Interviewer: The target is a Rieske (2Fe-2S) protein from Actinomycetota: MGRLMPVESESTGGEGTGLTSVDLGPADLADGELREATAAGLSLVVARTGDNYVAFETWCTHDECPLSDGWLEGEAIRCACHGALFSLVDGSALEGPAIDPIAVVTASVTTDRRVVADLSTLRS

The starting nanobody is: QVQLVESGGGLVQAGGSLRLSCAASGRTSSLLNTGWFRQAQGKEREFVATIFSRGGFTYYTNSVKGRFTISRDDATNTVYLQMNSLKPEDTAIYYCAARGRGRKTSPDTEKSYDYWGQGTQVTVSS

Modelled complex:
């Protein structure tokens, strides 16, 4: 009986802690591609670097420019408005004008080819 | 539907300057960026420069940085490529290209461009 105990909470002794994994759409991107996604009321970009999927908030921290208009440079995202560059490894600003990092999460691909991610790291 | 018409090509001596124009017509408000590719005889078409509609960000291939400047006149829907300090290696057919929004990759990736002009020849004599 998987649900007869406090299995509803994955954290033993950590009540109130739960997974916020959400479906971000199909795992159909080629290496170096990105697309928009909306999940849990958030506007996100889903991108593929090599064999990995990542997700991050749509809006550049320098200005209210959508990173969905940008492009990938290796493991970084280039903003198309003013040229800011952010790491997709840790979200740090690599080239100005932005100085504040963006929030990035690693996504995983399910056996039925969906991109899923725990969005709690975007809102912690 | 967007149409692109290039002009301004010609013959120029090394060290000289030339300005290319790309006039866009049709549903130009849907464009993400407009720029230039070039193809030298016997070579593959290569990216030169682009300018983005939002924010006006410009992006150049390394071999033209500092010599070429891309700009946009929104009133006439025209993108310009000012080419200074021209070298014989800049000899090519120059194509205006533009892309709409959607699933995207790097602006230097030819296959992501939706609209193309007919090309204008630039010849730089030594």
């Amino acid at each position: 009986m998987g649900r007869l105990m406090p299995v509803e909470s994955e954290s033993t002794g950590g009540e109130g802690t739960g997974l916020t994994s959400v479906d971000l759409g199909p795992a159909d991107l080629a290496d170096g591609e990105l697309r928009e996604a909306t999940a849990a009321g958030l506007s996100l970009v889903v991108a593929r670097t090599g064999d990995n999927y990542v997700a991050f908030e749509t809006w550049c921290t320098h200005d209210e420019c959508p990173l969905s208009d940008g492009w990938l440079e290796g493991e970084a995202i280039r903003c198309a408005c003013h040229g800011a560059l952010f790491s997709l490894v840790d979200g740090s600003a690599l080239e100005g004008p932005a100085i504040d990092p963006i929030a990035v999460v690693t996504a995983s691909v399910t056996t039925d080819r969906r991109v899923v991610a725990d969005l709690s790291t975007l809102r912690s | 539907q967007v149409q692109l018409v290039e002009s301004g090509g010609g013959l120029v001596q090394a060290g000289g300057s030339l300005r290319l124009s790309c006039a866009a017509s049709g549903r130009t408000s849907s464009l993400l960026n407009t720029g230039w590719f070039r193809q030298a005889q016997g070579k593959e078409r290569e990216f030169v420069a682009t300018i983005f509609s939002r924010g006006g960000f410009t992006y150049y291939t390394n071999s033209v940085k500092g010599r070429f400047t891309i700009s946009r006149d929104d009133a006439t829907n025209t993108v310009y490529l000012q080419m200074n300090s021209l070298k014989p290696e800049d000899t090519a057919i120059y194509y205006c290209a533009a892309r709409g929004r959607g699933r995207k990759t790097s602006p230097d990736t030819e296959k992501s461009y939706d609209y193309w002009g007919q090309g204008t020849q630039v010849t730089v004599s030594s």

Designer: All the structures and outcomes here are computed, and none is measured.

Interviewer: With each chain numbered sequentially, the first step makes Phe52Tyr in the binder's CDR2 and Pro107Gly in CDR3. What happens?

Designer: Predicted binding is greatly reduced. Originally, both residues rest against the target's Trp71, and Phe52 also meets Ala80. The variant has no reliable placement, so harm from the added hydroxyl or a floppier loop is only a guess. We keep the starting design.

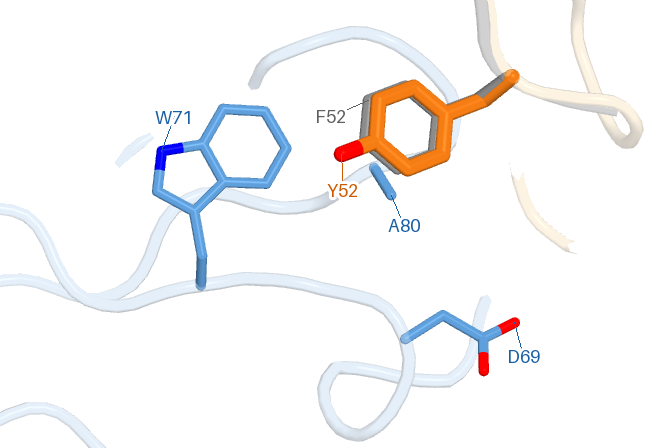
Phe52Tyr overlaid on the earlier pose near Asp69, Trp71 and Ala80, with the old side chain gray, the new one orange and target residues blue. The close-ups each come from a single predicted structure, whose polar contacts are dashed; the description keeps to bonds found in a majority of the models.

Interviewer: What about Lys104Phe and Ser106Trp in CDR3?

Designer: That pair comes out far behind in the prediction. Lys104 normally hydrogen-bonds to the target's Leu34, backbone to backbone, while Ser106 touches Trp71. Two large rings may crowd this stretch, though the model finds no dependable arrangement to inspect.

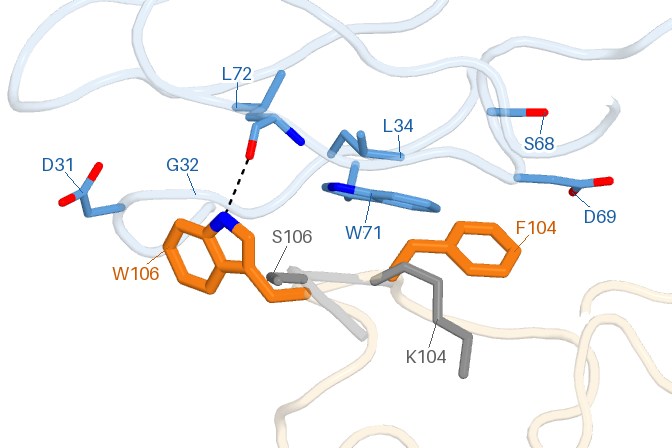
Lys104Phe and Ser106Trp near the target's Leu34, Asp69 and Trp71.

Interviewer: And Lys104Ser with Ser106Tyr?

Designer: This is a better predicted binder. Ser104 keeps the backbone bond to the target's Leu34, nestles against Leu34 and Asp69, and hydrogen-bonds to the backbone of Asp69 and Gly70. Tyr106 lies against Gly32 and Leu72 instead of Trp71, and the binder's Thr105 gains a bond to Gly32's backbone. Serine's short reach plausibly suits nearby backbone groups, while tyrosine covers more surface. Both mutations carry forward.

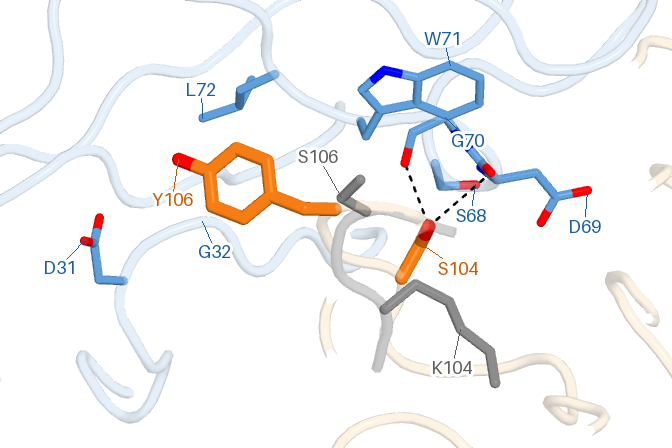
Lys104Ser and Ser106Tyr near the target's Gly32, Asp69, Gly70 and Leu72.

Interviewer: How do Phe52Pro and Phe57Leu in CDR2 fare?

Designer: They are predicted to weaken binding sharply against the best design so far. Both phenylalanines touch the target's Trp71, and Phe57 also covers Cys81, His82 and Gly83. The new pose is uncertain, but losing both flat rings may leave that patch poorly covered.

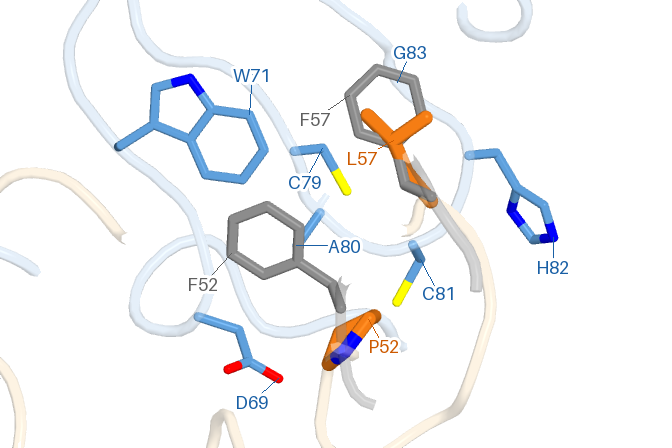
Phe57Leu and Phe52Pro near the target's Trp71, Ala80 and His82.

Interviewer: Suppose we make Asn33Phe in CDR1 and Phe57Tyr.

Designer: Predicted binding is improved, and both stay. Tyr57 still covers the target's Trp71, His82 and Gly83, though no longer Cys81. Binder position 33 has no consistent contact before or after. In CDR3, Tyr106 now touches and hydrogen-bonds to Asp31 and Arg103 leans on Arg35, while Arg101 loses its salt bridge to Asp69. The gain may be indirect, and neither mutation can be credited alone.

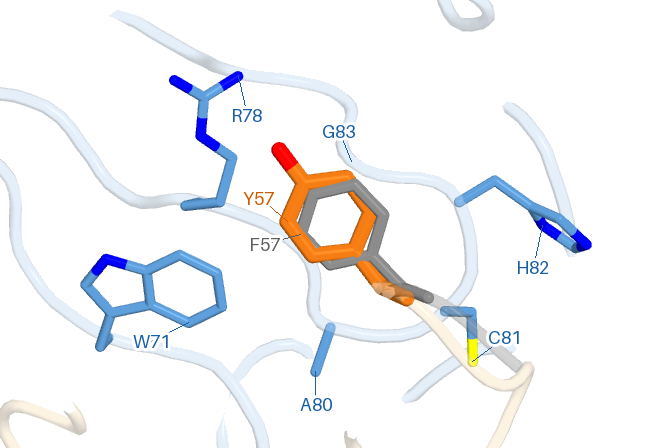
Phe57Tyr near the target's Trp71, Arg78, His82 and Gly83.

Interviewer: Next come Leu32Asn in CDR1, Phe52Thr and Thr58Pro in CDR2, and Lys111Gly in CDR3.

Designer: Together they come out ahead in the prediction, giving a new best design so far. Thr52 preserves the contacts with the target's Trp71 and Ala80, and adds a hydrogen bond to Ala80's backbone, which phenylalanine's side chain cannot make. Asn32 only grazes Asp69, as leucine did, and binder positions 58 and 111 have no lasting contact either way. The new bond is a plausible explanation, but it isn't isolated.

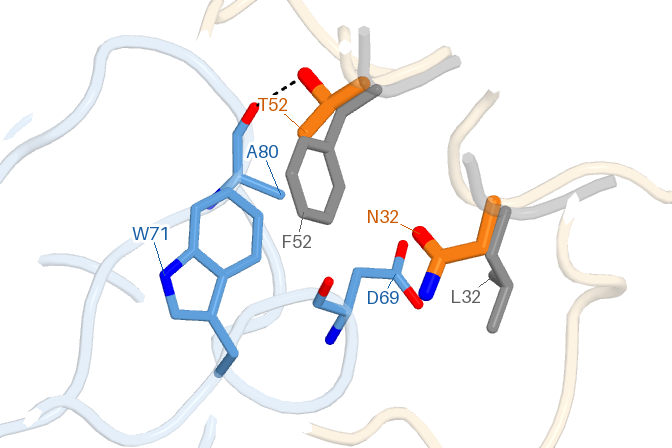
Phe52Thr and Leu32Asn near the target's Asp69, Trp71 and Ala80.

Interviewer: What do Ser104Gly and Tyr106Asp do?

Designer: They make a much poorer predicted binder, so we drop them. The pose shifts, and Gly104 pairs with the backbone of the target's Gly32 and Leu72, abandoning serine's bonds to Leu34, Asp69 and Gly70. Asp106 gives up tyrosine's contacts and sits against Trp71 near Glu73, where like charges probably repel. The binder's Thr52 also loses its bond to Ala80.

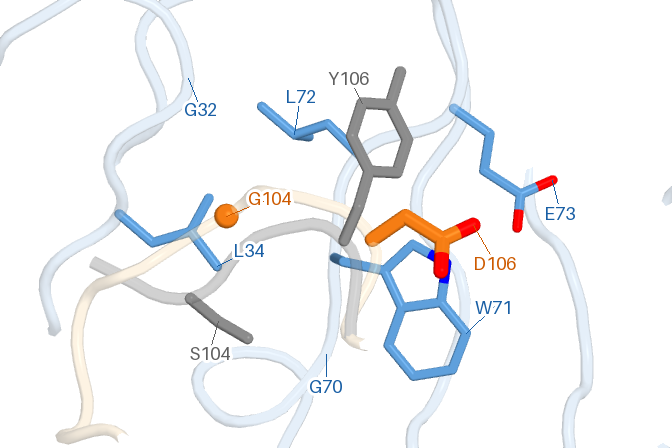
Ser104Gly and Tyr106Asp near the target's Gly32, Trp71, Leu72 and Glu73, with the old binder overlaid on the new pose.

Interviewer: And Tyr57Phe with Pro107Ile?

Designer: Predicted binding is heavily reduced. Phe57 retains the target's Trp71, His82 and Gly83 but misses Arg78, which tyrosine reaches in the best design so far. Ile107 touches Trp71 just as proline does, yet the binder's Arg103 loses its bond to Asp28's backbone. Proline's rigidity may help hold CDR3 in shape.

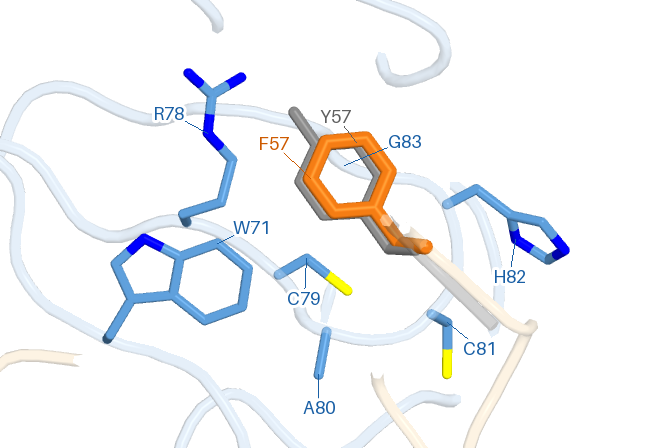
Tyr57Phe near the target's Trp71, Arg78 and His82.

Interviewer: What follows from Arg54Tyr in CDR2 plus Pro107Thr?

Designer: The variant falls far behind in the prediction. Arg54 lies along the target's Pro66 and Cys81 and forms a salt bridge with Asp69, which neutral tyrosine cannot reproduce. Threonine also removes the proline ring beside Trp71. The modelled placement is too uncertain to say more.

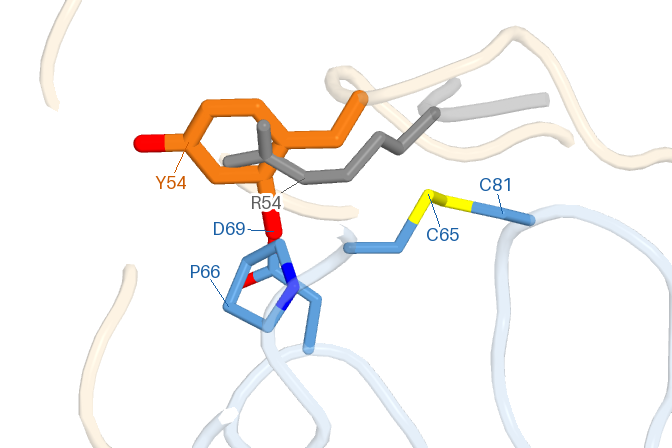
Arg54Tyr near the target's Pro66, Asp69 and Cys81.

Interviewer: How about Arg54Ser and Tyr59Arg, both in CDR2?

Designer: These are predicted to diminish binding severely. Serine lacks arginine's reach and charge for the target's Asp69, and Arg59 replaces a ring that rests on Trp71. No trustworthy pose emerges, but a positive charge elsewhere in the loop doesn't seem to compensate.

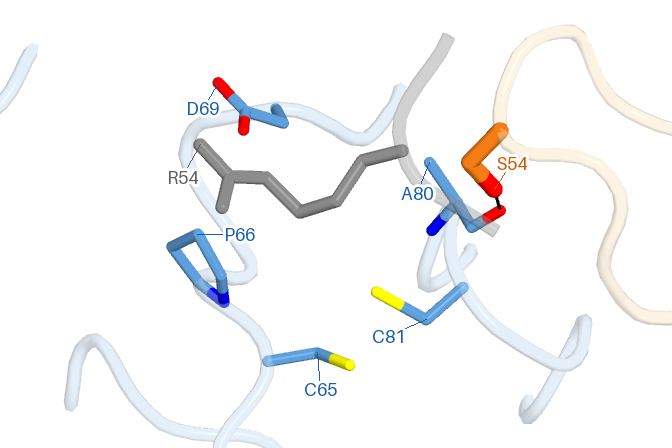
Arg54Ser near the target's Pro66, Asp69 and Cys81.

Interviewer: Now take Thr52Phe, Tyr57Leu, Thr105Leu and Tyr106Ile.

Designer: That is a far poorer predicted binder, with no settled position on the target. All four side chains lose a hydroxyl, including those of Thr52 and Tyr106, which bond to the target's Ala80 and Asp31. Tyr57's ring goes too, and Thr105's contact with Glu33 is put at risk. Oily replacements may suit these partly polar spots badly, though earlier designs accommodate Phe52.

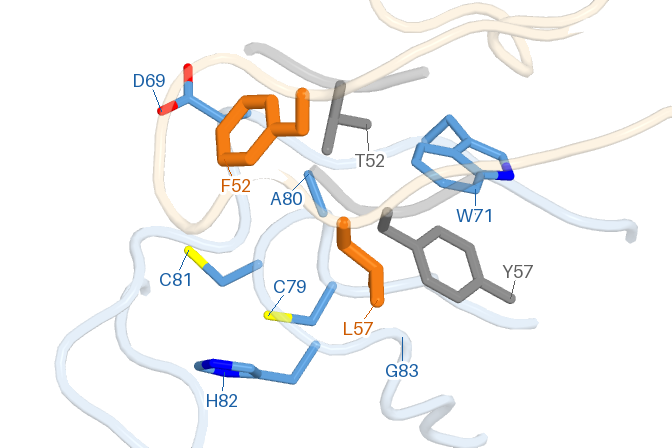
Tyr57Leu and Thr52Phe near the target's Trp71, Ala80 and His82.

Interviewer: What if Arg54Tyr is paired with Arg103Glu?

Designer: Predicted binding is reduced by a wide margin. Tyr54 bonds to the backbone of the target's Glu64 and touches Cys65 and Cys81, but the Asp69 salt bridge is gone. Arg103 forms salt bridges with Asp28 and Glu33, bonds to Asp28's backbone and lies against Leu29 and Arg35, whereas Glu103 merely brushes Glu33. These acidic patches appear to favor positive partners, even with Arg35 nearby.

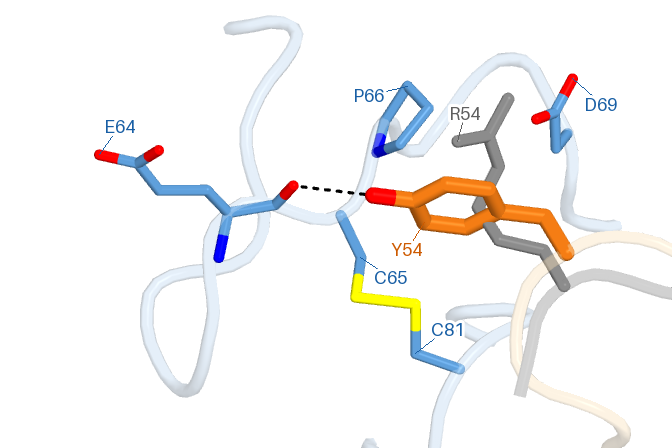
Arg54Tyr near the target's Glu64, Cys65, Asp69 and Cys81.

Interviewer: And the combination of Asn32Glu, Arg54Val, Arg103Leu and Pro107Ile?

Designer: It comes out a long way behind in the prediction, and can't be placed with any certainty. Valine and leucine cannot replace the arginines' salt bridges, Glu32 may bring negative charge near the target's Asp69, and the proline at Trp71 is lost. Any of these could contribute.

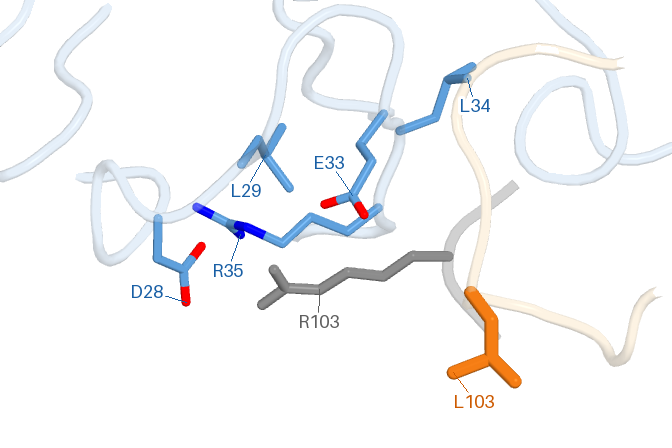
Arg103Leu overlaid on the earlier pose near the target's Asp28, Glu33 and Arg35.

Interviewer: What is the outcome for Thr52Leu with Thr105Tyr?

Designer: The pair is predicted to weaken binding greatly. Leu52 keeps contact with the target's Ala80 but loses the hydrogen bond and Trp71. Tyr105 adds Gly32 to threonine's Glu33 contact, yet the binder's Arg103 lets go of Asp28 and Arg54 leaves Pro66. The extra bulk may be displacing more useful interactions.

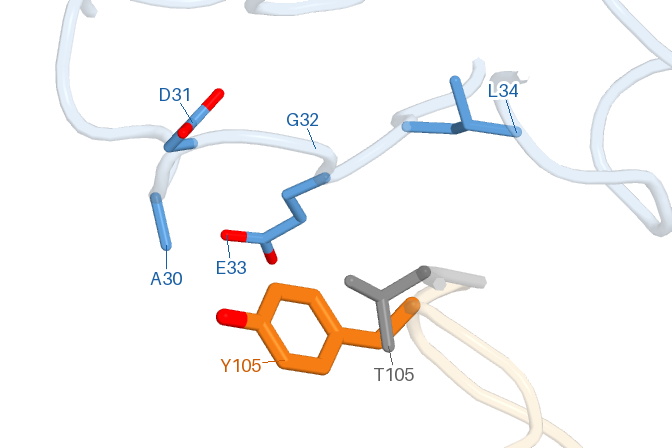
Thr105Tyr near the target's Asp31, Gly32 and Glu33.

Interviewer: How do Asn32Gln and Ser104Asn compare?

Designer: They trail the best design so far badly in the prediction. The longer Gln32 makes fuller contact with the target's Asp69. Asn104, however, loses serine's bonds to Leu34, Asp69 and Gly70, and only skims Gly32 and Glu33. Being polar seems insufficient here without the matching geometry.

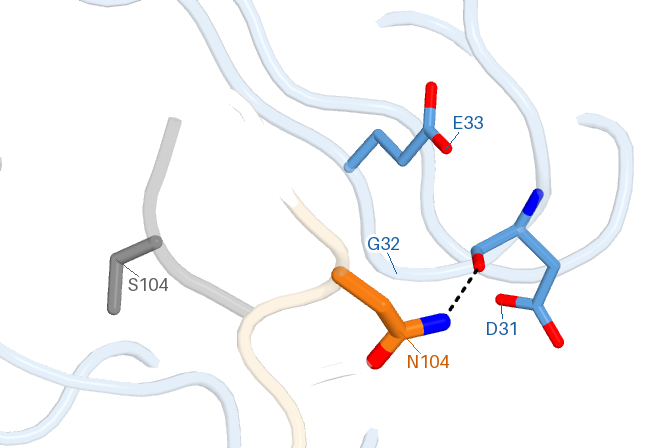
Ser104Asn near the target's Asp31, Gly32 and Glu33, with the old binder overlaid on the new pose.

Interviewer: What about Tyr57Trp and Arg103Lys?

Designer: Predicted binding is much reduced. Trp57 covers the target's Trp71, His82 and Gly83 but not Arg78. Lys103 keeps the positive charge yet holds none of arginine's contacts steadily. Arginine's broad tip, with several hydrogen-bond donors, may be what spans Asp28 and Glu33.

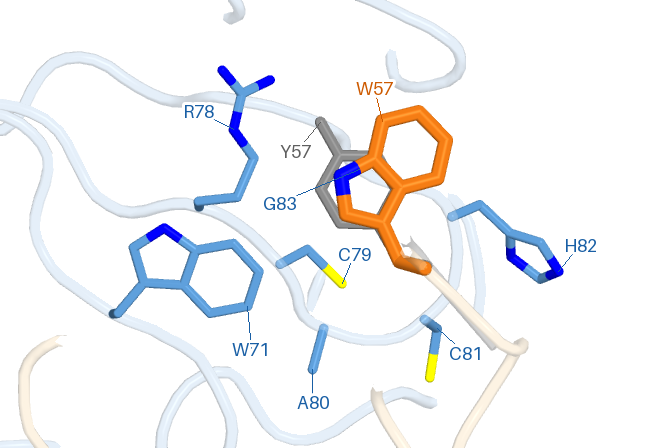
Tyr57Trp near the target's Trp71, Arg78 and His82.

Interviewer: And Asn32Val with Thr52Asp?

Designer: They are predicted to diminish binding markedly. Val32 sits more closely against the target's Asp69, while Asp52 touches Ala80 and Cys81 but loses Trp71 and the backbone bond. The pose moves, taking the binder's Tyr57 off Trp71 and Arg78. Aspartate probably fits poorly because, unlike threonine, its side chain cannot donate a hydrogen bond.

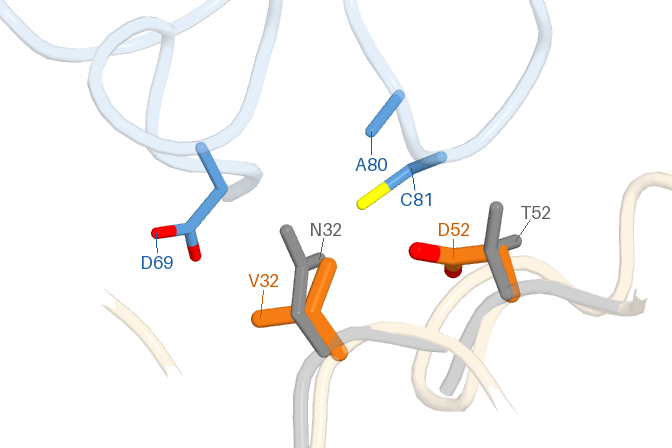
Thr52Asp and Asn32Val near the target's Asp69, Ala80 and Cys81, with the old binder overlaid on the new pose.

Interviewer: Which design is best overall?

Designer: The one combining Leu32Asn, Asn33Phe, Phe52Thr, Phe57Tyr, Thr58Pro, Lys104Ser, Ser106Tyr and Lys111Gly. It is a far better predicted binder than the start, with a confidently modelled interface.

Its sequence is: QVQLVESGGGLVQAGGSLRLSCAASGRTSSLNFTGWFRQAQGKEREFVATITSRGGYPYYTNSVKGRFTISRDDATNTVYLQMNSLKPEDTAIYYCAARGRGRSTYPDTEGSYDYWGQGTQVTVSS

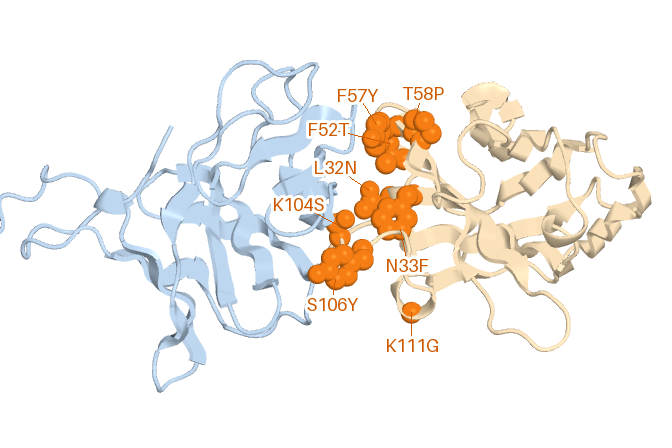
The final complex, with the target pale blue, the binder pale orange and side chains that differ from the start as orange spheres.

Interviewer: So what does this target want from a binder?

Designer: The predictions favor surrounding the target's Trp71 with the binder's Thr52, Tyr57, Tyr59 and Pro107, with threonine also bonding to Ala80's backbone. They favor arginine at binder position 54 for Asp69, and at 103 for Asp28 and Glu33. In CDR3, they prefer a small serine at 104 for backbone bonds, threonine at 105 against Glu33, and tyrosine at 106 reaching Asp31, Gly32 and Leu72.

Mutations always come in groups here, so individual preferences remain inferences. Still, the predictions argue against replacing either arginine or Pro107, putting leucine at 57, swapping Ser104 for glycine or asparagine, and placing acidic side chains at 52, 103 or 106.